Changing a minibinder against an MH1 domain

The target is an MH1 domain-containing protein from Eumetazoa.

Target sequence: MSISNPPSSNDACLSIVHSLMCHRQGGESETFAKRAIESLVKKLKEKKDELDSLITAITTNGAHPSKCVTIQRTLDGRLQVAGRKGFPHVIYARLWRWPDLHKNELKHVKYCQFAFDLKCDSVCVNPYHYERVVSPGIDLSGLTLQSSGN

Starting binder sequence: PPFEEEWDDEYDEGLTPEQKIAQWEAGKRELLRDWADEPELAAEYIREARRNLRRWLRRKARRAQ

Co-folded model of the target and the binder:
């Protein structure tokens, strides 16, 4: 058994990116998804507990409560991936949970400390810290989706 | 696809080609900074973003007709 090949951080990152890619919903091209995931893993490289929390959340489909997964907030609040800009929490929620997600359809869970709308210097991109909510443009009478008994 | 075009085009709607090129230039600087320890990957990502810029410019020119 050869021990002459020392492990490298690039090999570990490629394995993590591969694992996270396996859970994508397919609403974006494979190339865009790969670049978005590579960017996130790179940003989390020095934050091992957050990286581990992301891997667990994605690979278990959010079966258990998980920590915030944070990246630094930009001046306009947007992240550029492969020449496209978008809100980071929407990019990753669309990538792993809702491939047809629009930018105004997310509400953060109560315990998320760095949700996008809290406007902290960090932004949580854990997709299980957000829930998809009914768009104001859907036929909603104000209280419930059910008729007159509302 | 309509969703992909609607999402990106609404944010980029109203950008001139010059403004979109400036956005790509800012993205290039971010890639060089973030991937300074892996310059060959940074170069690959910059080339990919440039291809996407060219695709955007061609779409913009078609809509101007």
């Amino acid at each position: 058994m050869s021990i002459s090949n020392p492990p490298s951080s690039n090999d570990a990152c490629l394995s993590i990116v591969h694992s996270l890619m396996c859970h994508r919903q397919g609403g974006e091209s494979e190339t865009f998804a790969k670049r978005a995931i590579e960017s996130l893993v790179k940003k989390l490289k020095e934050k091992k507990d957050e990286l581990d929390s992301l891997i667990t959340a994605i690979t278990t489909n959010g079966a258990h409560p998980s920590k915030c997964v944070t990246i630094q907030r930009t001046l306009d609040g947007r992240l550029q991936v492969a020449g496209r800009k978008g809100f980071p929490h929407v990019i990753y929620a669309r990538l792993w949970r809702w491939p047809d997600l629009h930018k105004n359809e997310l509400k953060h869970v109560k315990y998320c400390q760095f949700a996008f709308d809290l406007k902290c210097d960090s932004v949580c991109v854990n997709p299980y810290h957000y829930e998809r909510v009914v768009s104001p443009g859907i036929d909603l009478s104000g209280l419930t989706l059910q008729s007159s008994g509302n | 696809p309509p969703f992909e075009e609607e999402w990106d085009d609404e944010y980029d709607e109203g950008l001139t080609p010059e403004q979109k090129i400036a956005q790509w230039e800012a993205g290039k600087r971010e890639l060089l900074r973030d991937w300074a320890d892996e310059p060959e990957l940074a170069a690959e990502y910059i080339r990919e973003a440039r291809r996407n810029l060219r695709r955007w410019l061609r779409r913009k020119a078609r809509r101007a007709q």

All structures and binding effects described here are computed predictions, not experimental findings.

Does changing the binder by Trp7Tyr and Gln23Phe gain affinity? No, predicted affinity falls, so the starting design remains the incumbent, the best so far and the parent of the next mutant. Trp7 originally rests against target Gly86, Ile91 and Arg94, while Gln23 touches target Lys85 and makes a backbone hydrogen bond to Gln80. The mutant cannot be placed reliably, and neither change can be singled out.

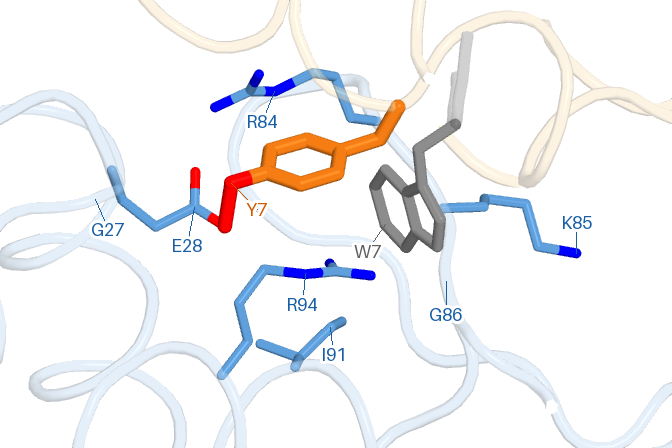
Trp7Tyr near target Gly86, Ile91 and Arg94, with the old side chain gray, the new one orange and target residues blue. Throughout, dashed lines are the polar contacts of just the one model drawn; the description keeps to bonds found in a majority of the models.

Would Asp8Trp, Tyr11Trp and Trp35Arg help or hurt the interaction? They are predicted to hurt, leaving no dependable binding geometry. Asp8 can no longer form its salt bridge with target Arg84, and Tyr11 and Trp35 are altered where they meet target Arg78 and Lys85, and Glu38 and Lys42, respectively. Losing an acid and adding a base probably suits this positive surface poorly.

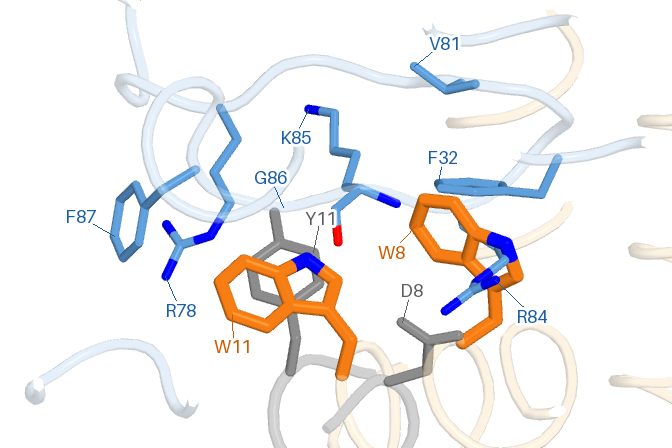
Tyr11Trp and Asp8Trp overlaid on the earlier pose, near target Arg78, Arg84 and Lys85.

Can the Glu30Arg mutant out-bind the incumbent? No, it is expected to fall short. Glu30 has no stable partner and the mutant's placement is uncertain, so contacts do not explain this. Longer-range repulsion from the target's basic residues is one possibility.

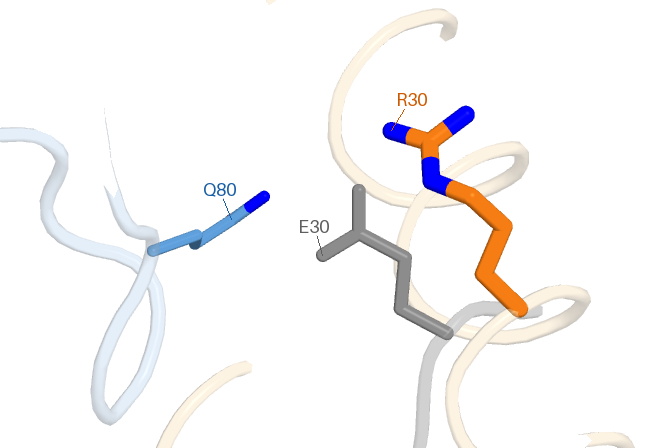
Glu30Arg overlaid on the earlier pose, near target Gln80.

Do Asp34Gln and Ala49Val compromise recognition of the target? Yes, modelled recognition is compromised, and no clear docking emerges. Neutral glutamine cannot keep Asp34's salt bridge to target Lys43, and valine adds bulk where Ala49 grazes target Ala82 and Gly83. Either could be responsible.

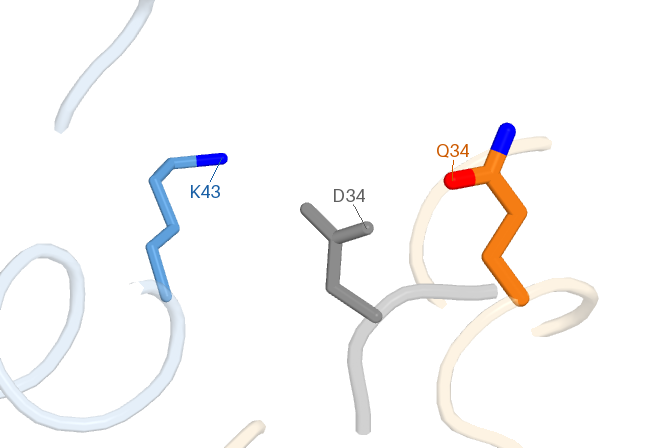
Asp34Gln overlaid on the earlier pose, near target Lys43.

Is Gln23Phe alone affinity-enhancing, affinity-reducing or neutral? It is predicted to be affinity-reducing. Gln23's contacts with target Gln80 and Lys85 give way to an uncertain arrangement, so in this background the ring is a liability, for reasons that remain unclear.

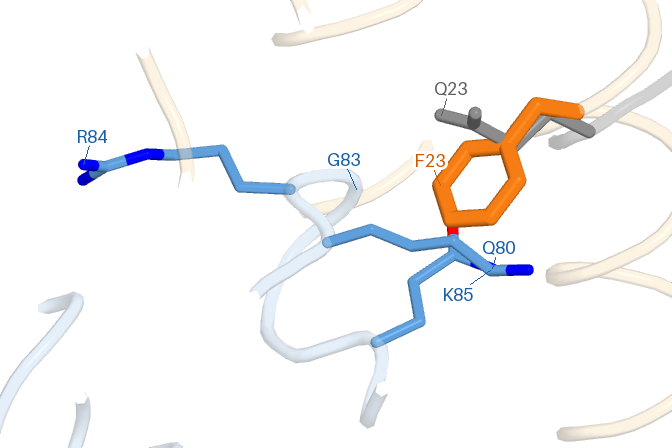
Gln23Phe overlaid on the earlier pose, near target Gln80 and Lys85.

What effect do Tyr11Glu, Asp12Leu and Gln23Phe have on binding? An unfavourable one: computed binding suffers. In the incumbent, Tyr11 lies against target Arg78 and Lys85, and Asp12 has no lasting contact. The mutant's contacts cannot be trusted, but the two added changes evidently do not rescue Gln23Phe.

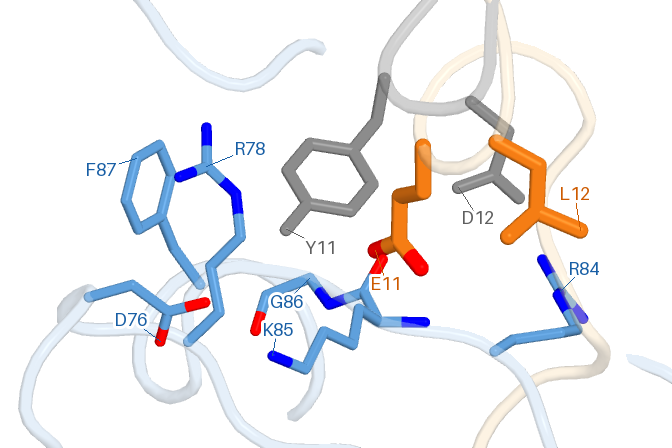
Tyr11Glu and Asp12Leu overlaid on the earlier pose, near target Arg78, Arg84 and Lys85.

Is Asp12Leu with Gln23Phe and Ala49Asp a gain-of-affinity combination? Yes, predicted affinity improves, and this mutant becomes the incumbent. Leu12 now leans on target Arg84, Phe23 keeps the backbone hydrogen bond and lies against target Gln80 and Lys85, and Asp49 in helix 4 forms a salt bridge with target Arg35. The binder shifts, giving up Tyr11's packing on target Arg78, along with Glu44's salt bridge and Glu48's packing at target Arg35. Since Phe23 fares poorly in the mutants lacking Asp49, the new bridge may favour a pose that suits the ring, though no mutant isolates it.

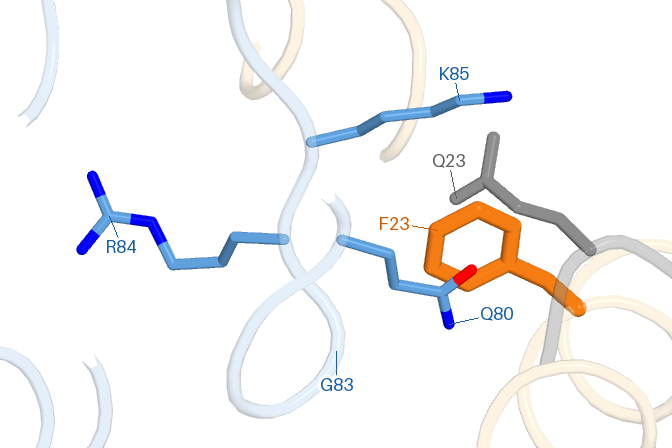
Gln23Phe beside target Gln80, Gly83, Arg84 and Lys85.

Would Phe23Arg help or hurt? It is expected to hurt. The ring that covers target Gln80 and Lys85 is gone, and the binder has no convincing placement. A positive side chain is plausibly unwelcome so near target Arg84 and Lys85.

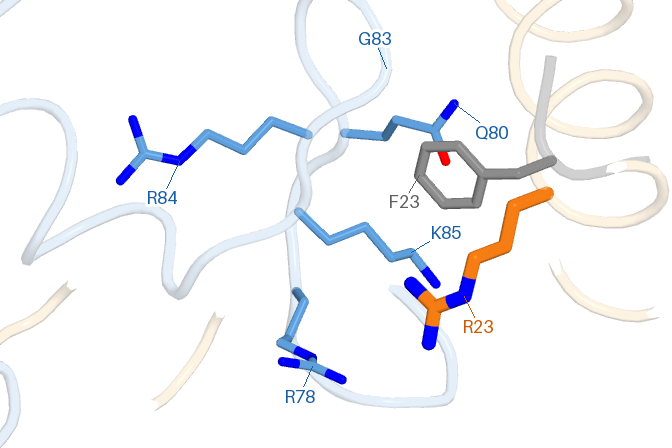
Phe23Arg near target Arg78, Gln80, Arg84 and Lys85.

Can the Leu41Lys mutant out-bind the incumbent? Yes, in the predictions it can, and the change is kept. Leu41 in helix 4 has no regular partner, whereas Lys41 sits near target Lys34, a like charge that hardly explains a gain. The benefit may be indirect, as binder Glu38 acquires a salt bridge to target Lys42.

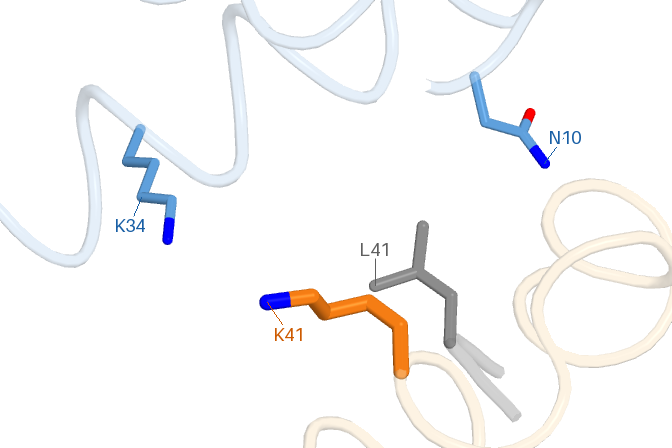
Leu41Lys near target Asn10 and Lys34.

With Lys41 in place, does Phe23Arg compromise recognition? Yes, predicted recognition is compromised. Arginine retains the backbone hydrogen bond to target Gln80 but loses the ring's packing across Gln80, Gly83, Arg84 and Lys85. The binder also moves, and its Trp7 leaves target Gly86. The hydrogen bond alone appears insufficient.

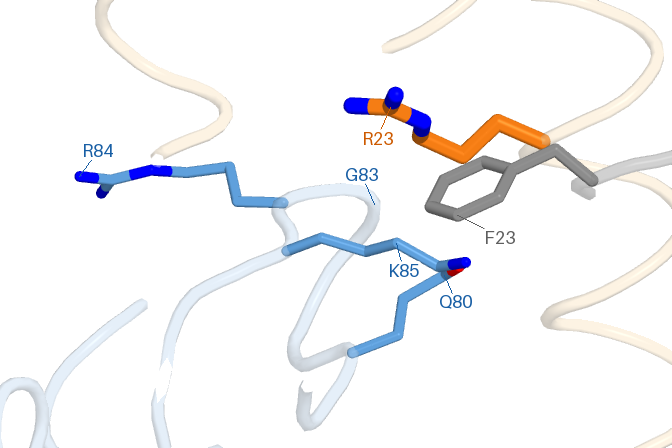
Phe23Arg beside target Gln80, Gly83, Arg84 and Lys85.

Should Glu4Arg with Asp8Met be classed as affinity-enhancing, affinity-reducing or neutral? As modelled, it is affinity-reducing. Where Asp8 only brushes target Lys85, Met8 nestles among target Phe32, Arg84, Lys85, Gly86 and Ile91. However, binder position 4 loses target Lys103, and Trp7 loses target Gly86. Those losses, or the removal of two acids from helix 1, may outweigh the extra packing.

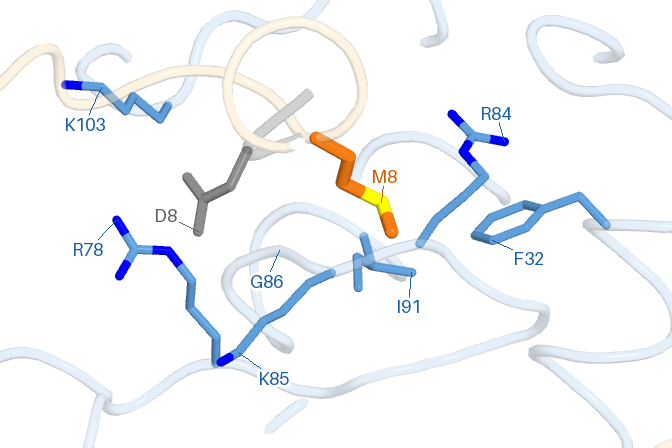
Asp8Met near target Phe32, Arg84, Lys85 and Ile91.

How do Glu4Asp, Phe23Ile and Glu48Asp affect binding? The effect is neutral: predicted binding is about the same, and the incumbent stays. The shorter Asp4 scarcely reaches target Lys103, and Asp48 loses the salt bridge to target Arg35. Ile23 keeps the backbone hydrogen bond but packs only against target Lys85. New contacts may compensate, as binder Glu6 meets target Lys103 and binder Lys20 hydrogen-bonds to the backbone of target Gly83.

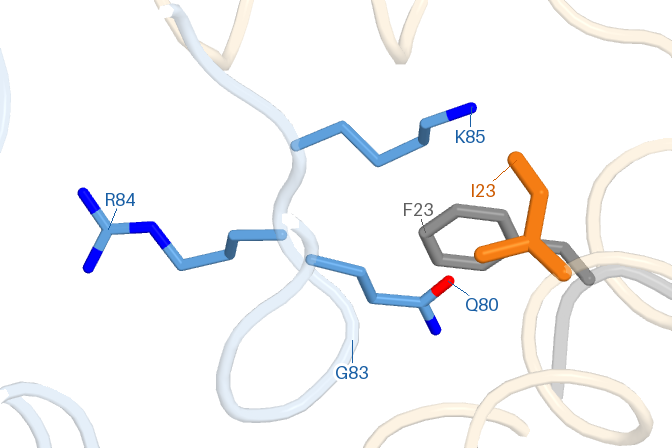
Phe23Ile beside target Gln80, Gly83 and Lys85.

Do Tyr11Glu and Trp35Phe bring a gain in affinity? Yes, computed affinity improves, and both are carried forward. Tyr11 has no firm contact in the incumbent, whereas Glu11 forms a salt bridge with target Arg78. Phe35 preserves the packing against target Glu38 and Lys42 with a smaller ring. Binder Asp34 also gains a hydrogen bond to target Ser39, and Lys41 a salt bridge to target Glu38. Better charge pairing is a likely reason, but the credit cannot be divided.

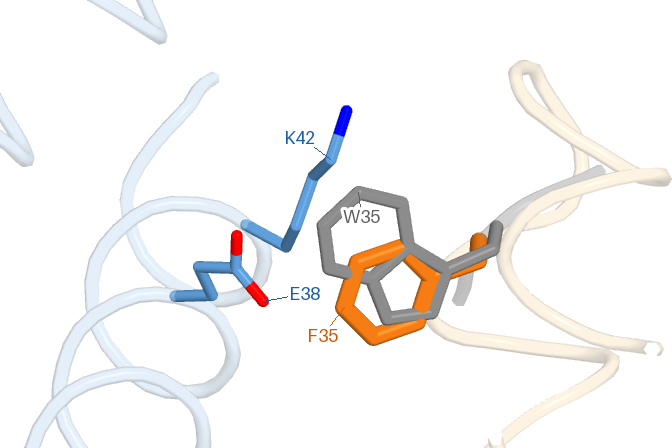
Trp35Phe beside target Glu38 and Lys42.

Would Pro1Trp, Pro2His and Leu31Glu help or hurt the interaction? They are predicted to hurt badly. Pro1's packing against target His102 is replaced by glancing contacts of Trp1 and His2 with target Gln72 and Leu75. Leu31 skims target Arg35, but Glu31 pairs with target Arg78 in a different binding pose, which probably sacrifices the established fit.

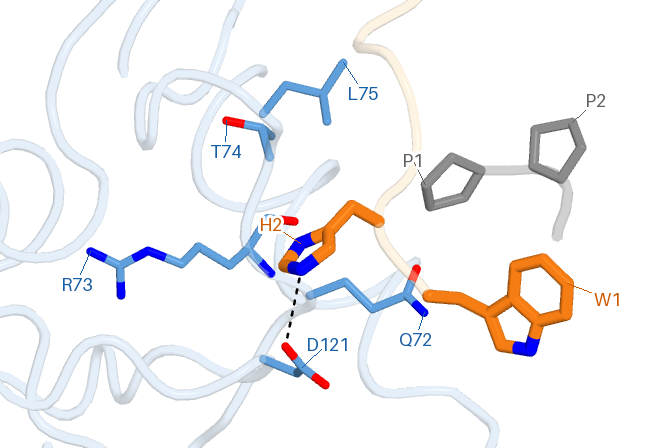
Pro1Trp and Pro2His near target Gln72 and Leu75, with the old binder overlaid on the new pose.

Can a mutant with Glu11Lys, Glu30Arg and Asp34Glu out-bind the incumbent? No, its predicted binding falls short. The charge reversals remove the salt bridges from Glu11 to target Arg78 and from Glu30 to target Lys43. Arg30 instead hydrogen-bonds to target Gln80, and Glu34 still engages target Ser39 and Lys43, but binder Phe23 and Phe35 each lose some packing. The broken charge pairs seem the likeliest cost.

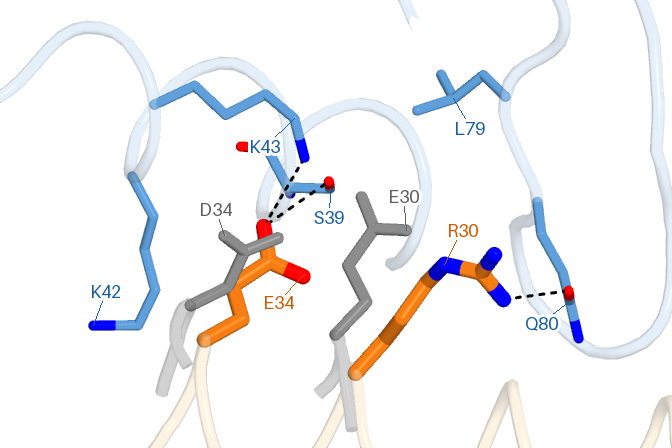
Asp34Glu and Glu30Arg near target Ser39, Lys42, Lys43 and Gln80.

Do Lys20Leu and Phe23Ser compromise recognition? Yes, recognition is expected to weaken. Position 20 loses its faint touch on target Gly83, and Ser23 trades the ring's broad packing for hydrogen bonds to target Asp76 and Lys85. The binder shifts, bringing Asp49 to target Gly83 while Tyr45 stops packing against target Glu38. The new polar contacts apparently cannot replace the lost packing.

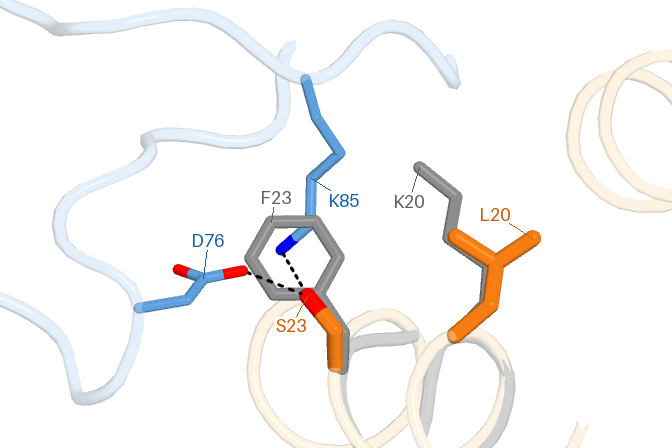
Phe23Ser and Lys20Leu near target Asp76 and Lys85, with the old binder overlaid on the new pose.

Is the combination of Phe23Gln, Lys41Ala and Asp49Gly affinity-enhancing, affinity-reducing or neutral? It is predicted to be strongly affinity-reducing, and no credible complex results. It removes the ring at position 23 together with the salt bridges from Lys41 to target Glu38 and from Asp49 to target Arg35. Glycine may also loosen helix 4, but each change's share is unknown.

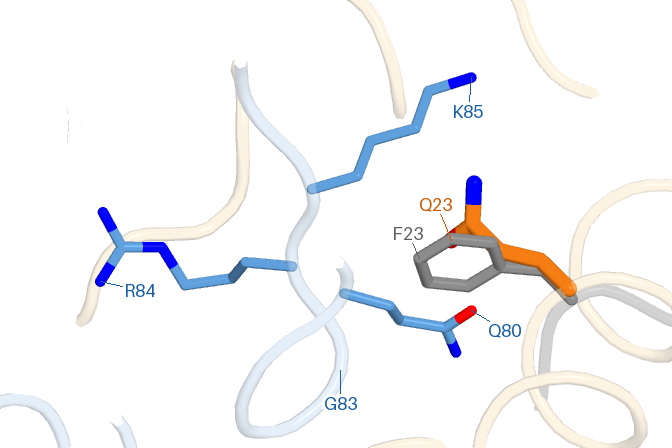
Phe23Gln overlaid on the earlier pose, near target Gln80 and Lys85.

What is the effect of Trp7Tyr and Glu10Pro on binding? It is favourable: modelled binding improves, and the mutant becomes the incumbent. The contacts do not explain why, since Tyr7 gives up Trp7's packing against target Gly86 and Arg94, and position 10 has no consistent partner before or after. Proline might help shape helix 2, next to binder Glu11 and Leu12.

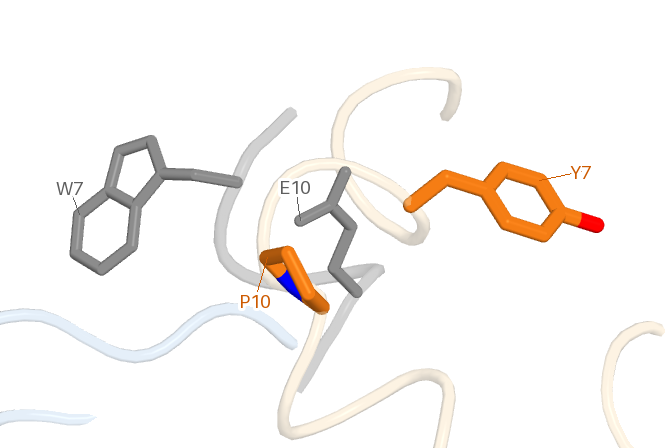
Trp7Tyr and Glu10Pro, with the old binder overlaid on the new pose.

This last incumbent is the best design overall and is predicted to bind far better than the start, through a confidently modelled interface. It carries Trp7Tyr, Glu10Pro, Tyr11Glu, Asp12Leu, Gln23Phe, Trp35Phe, Leu41Lys and Ala49Asp.

Final binder sequence: PPFEEEYDDPELEGLTPEQKIAFWEAGKRELLRDFADEPEKAAEYIREDRRNLRRWLRRKARRAQ

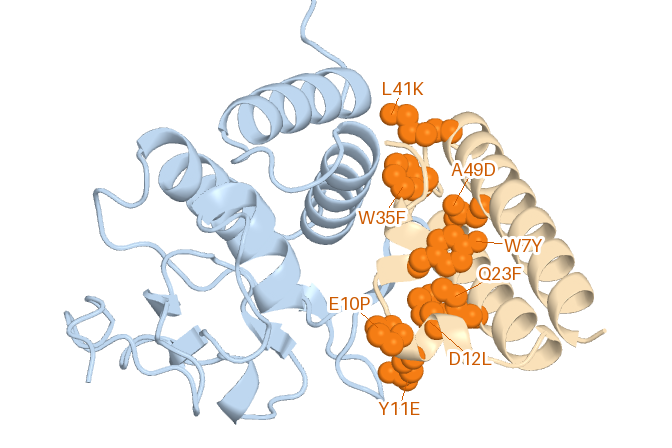
The final complex, with the target pale blue, the binder pale orange and the side chains that differ from the start as orange spheres.

The predictions favour a binder that meets this target's basic residues with acids. Binder Glu11 pairs with target Arg78 and Lys85, binder Glu30 and Asp34 with target Lys43, binder Asp37 and Glu38 with target Lys42, and binder Glu48 and Asp49 with target Arg35. A positive charge suits binder position 41, where lysine can reach target Glu38.

They also favour nonpolar packing among those charges: Leu12 against target Arg84 and Lys85, Phe35 against target Glu38 and Lys42, and Tyr45 against target Arg35 and Glu38. Binder position 23 prefers a hydrophobic side chain over target Gln80, Gly83 and Lys85 once Leu12 and Asp49 are present. Phenylalanine serves there, and isoleucine ties in one combination. The things to avoid are arginine or polar residues at position 23 in that setting, replacing the binder's acids with bases, and adding local contacts at the expense of the overall fit.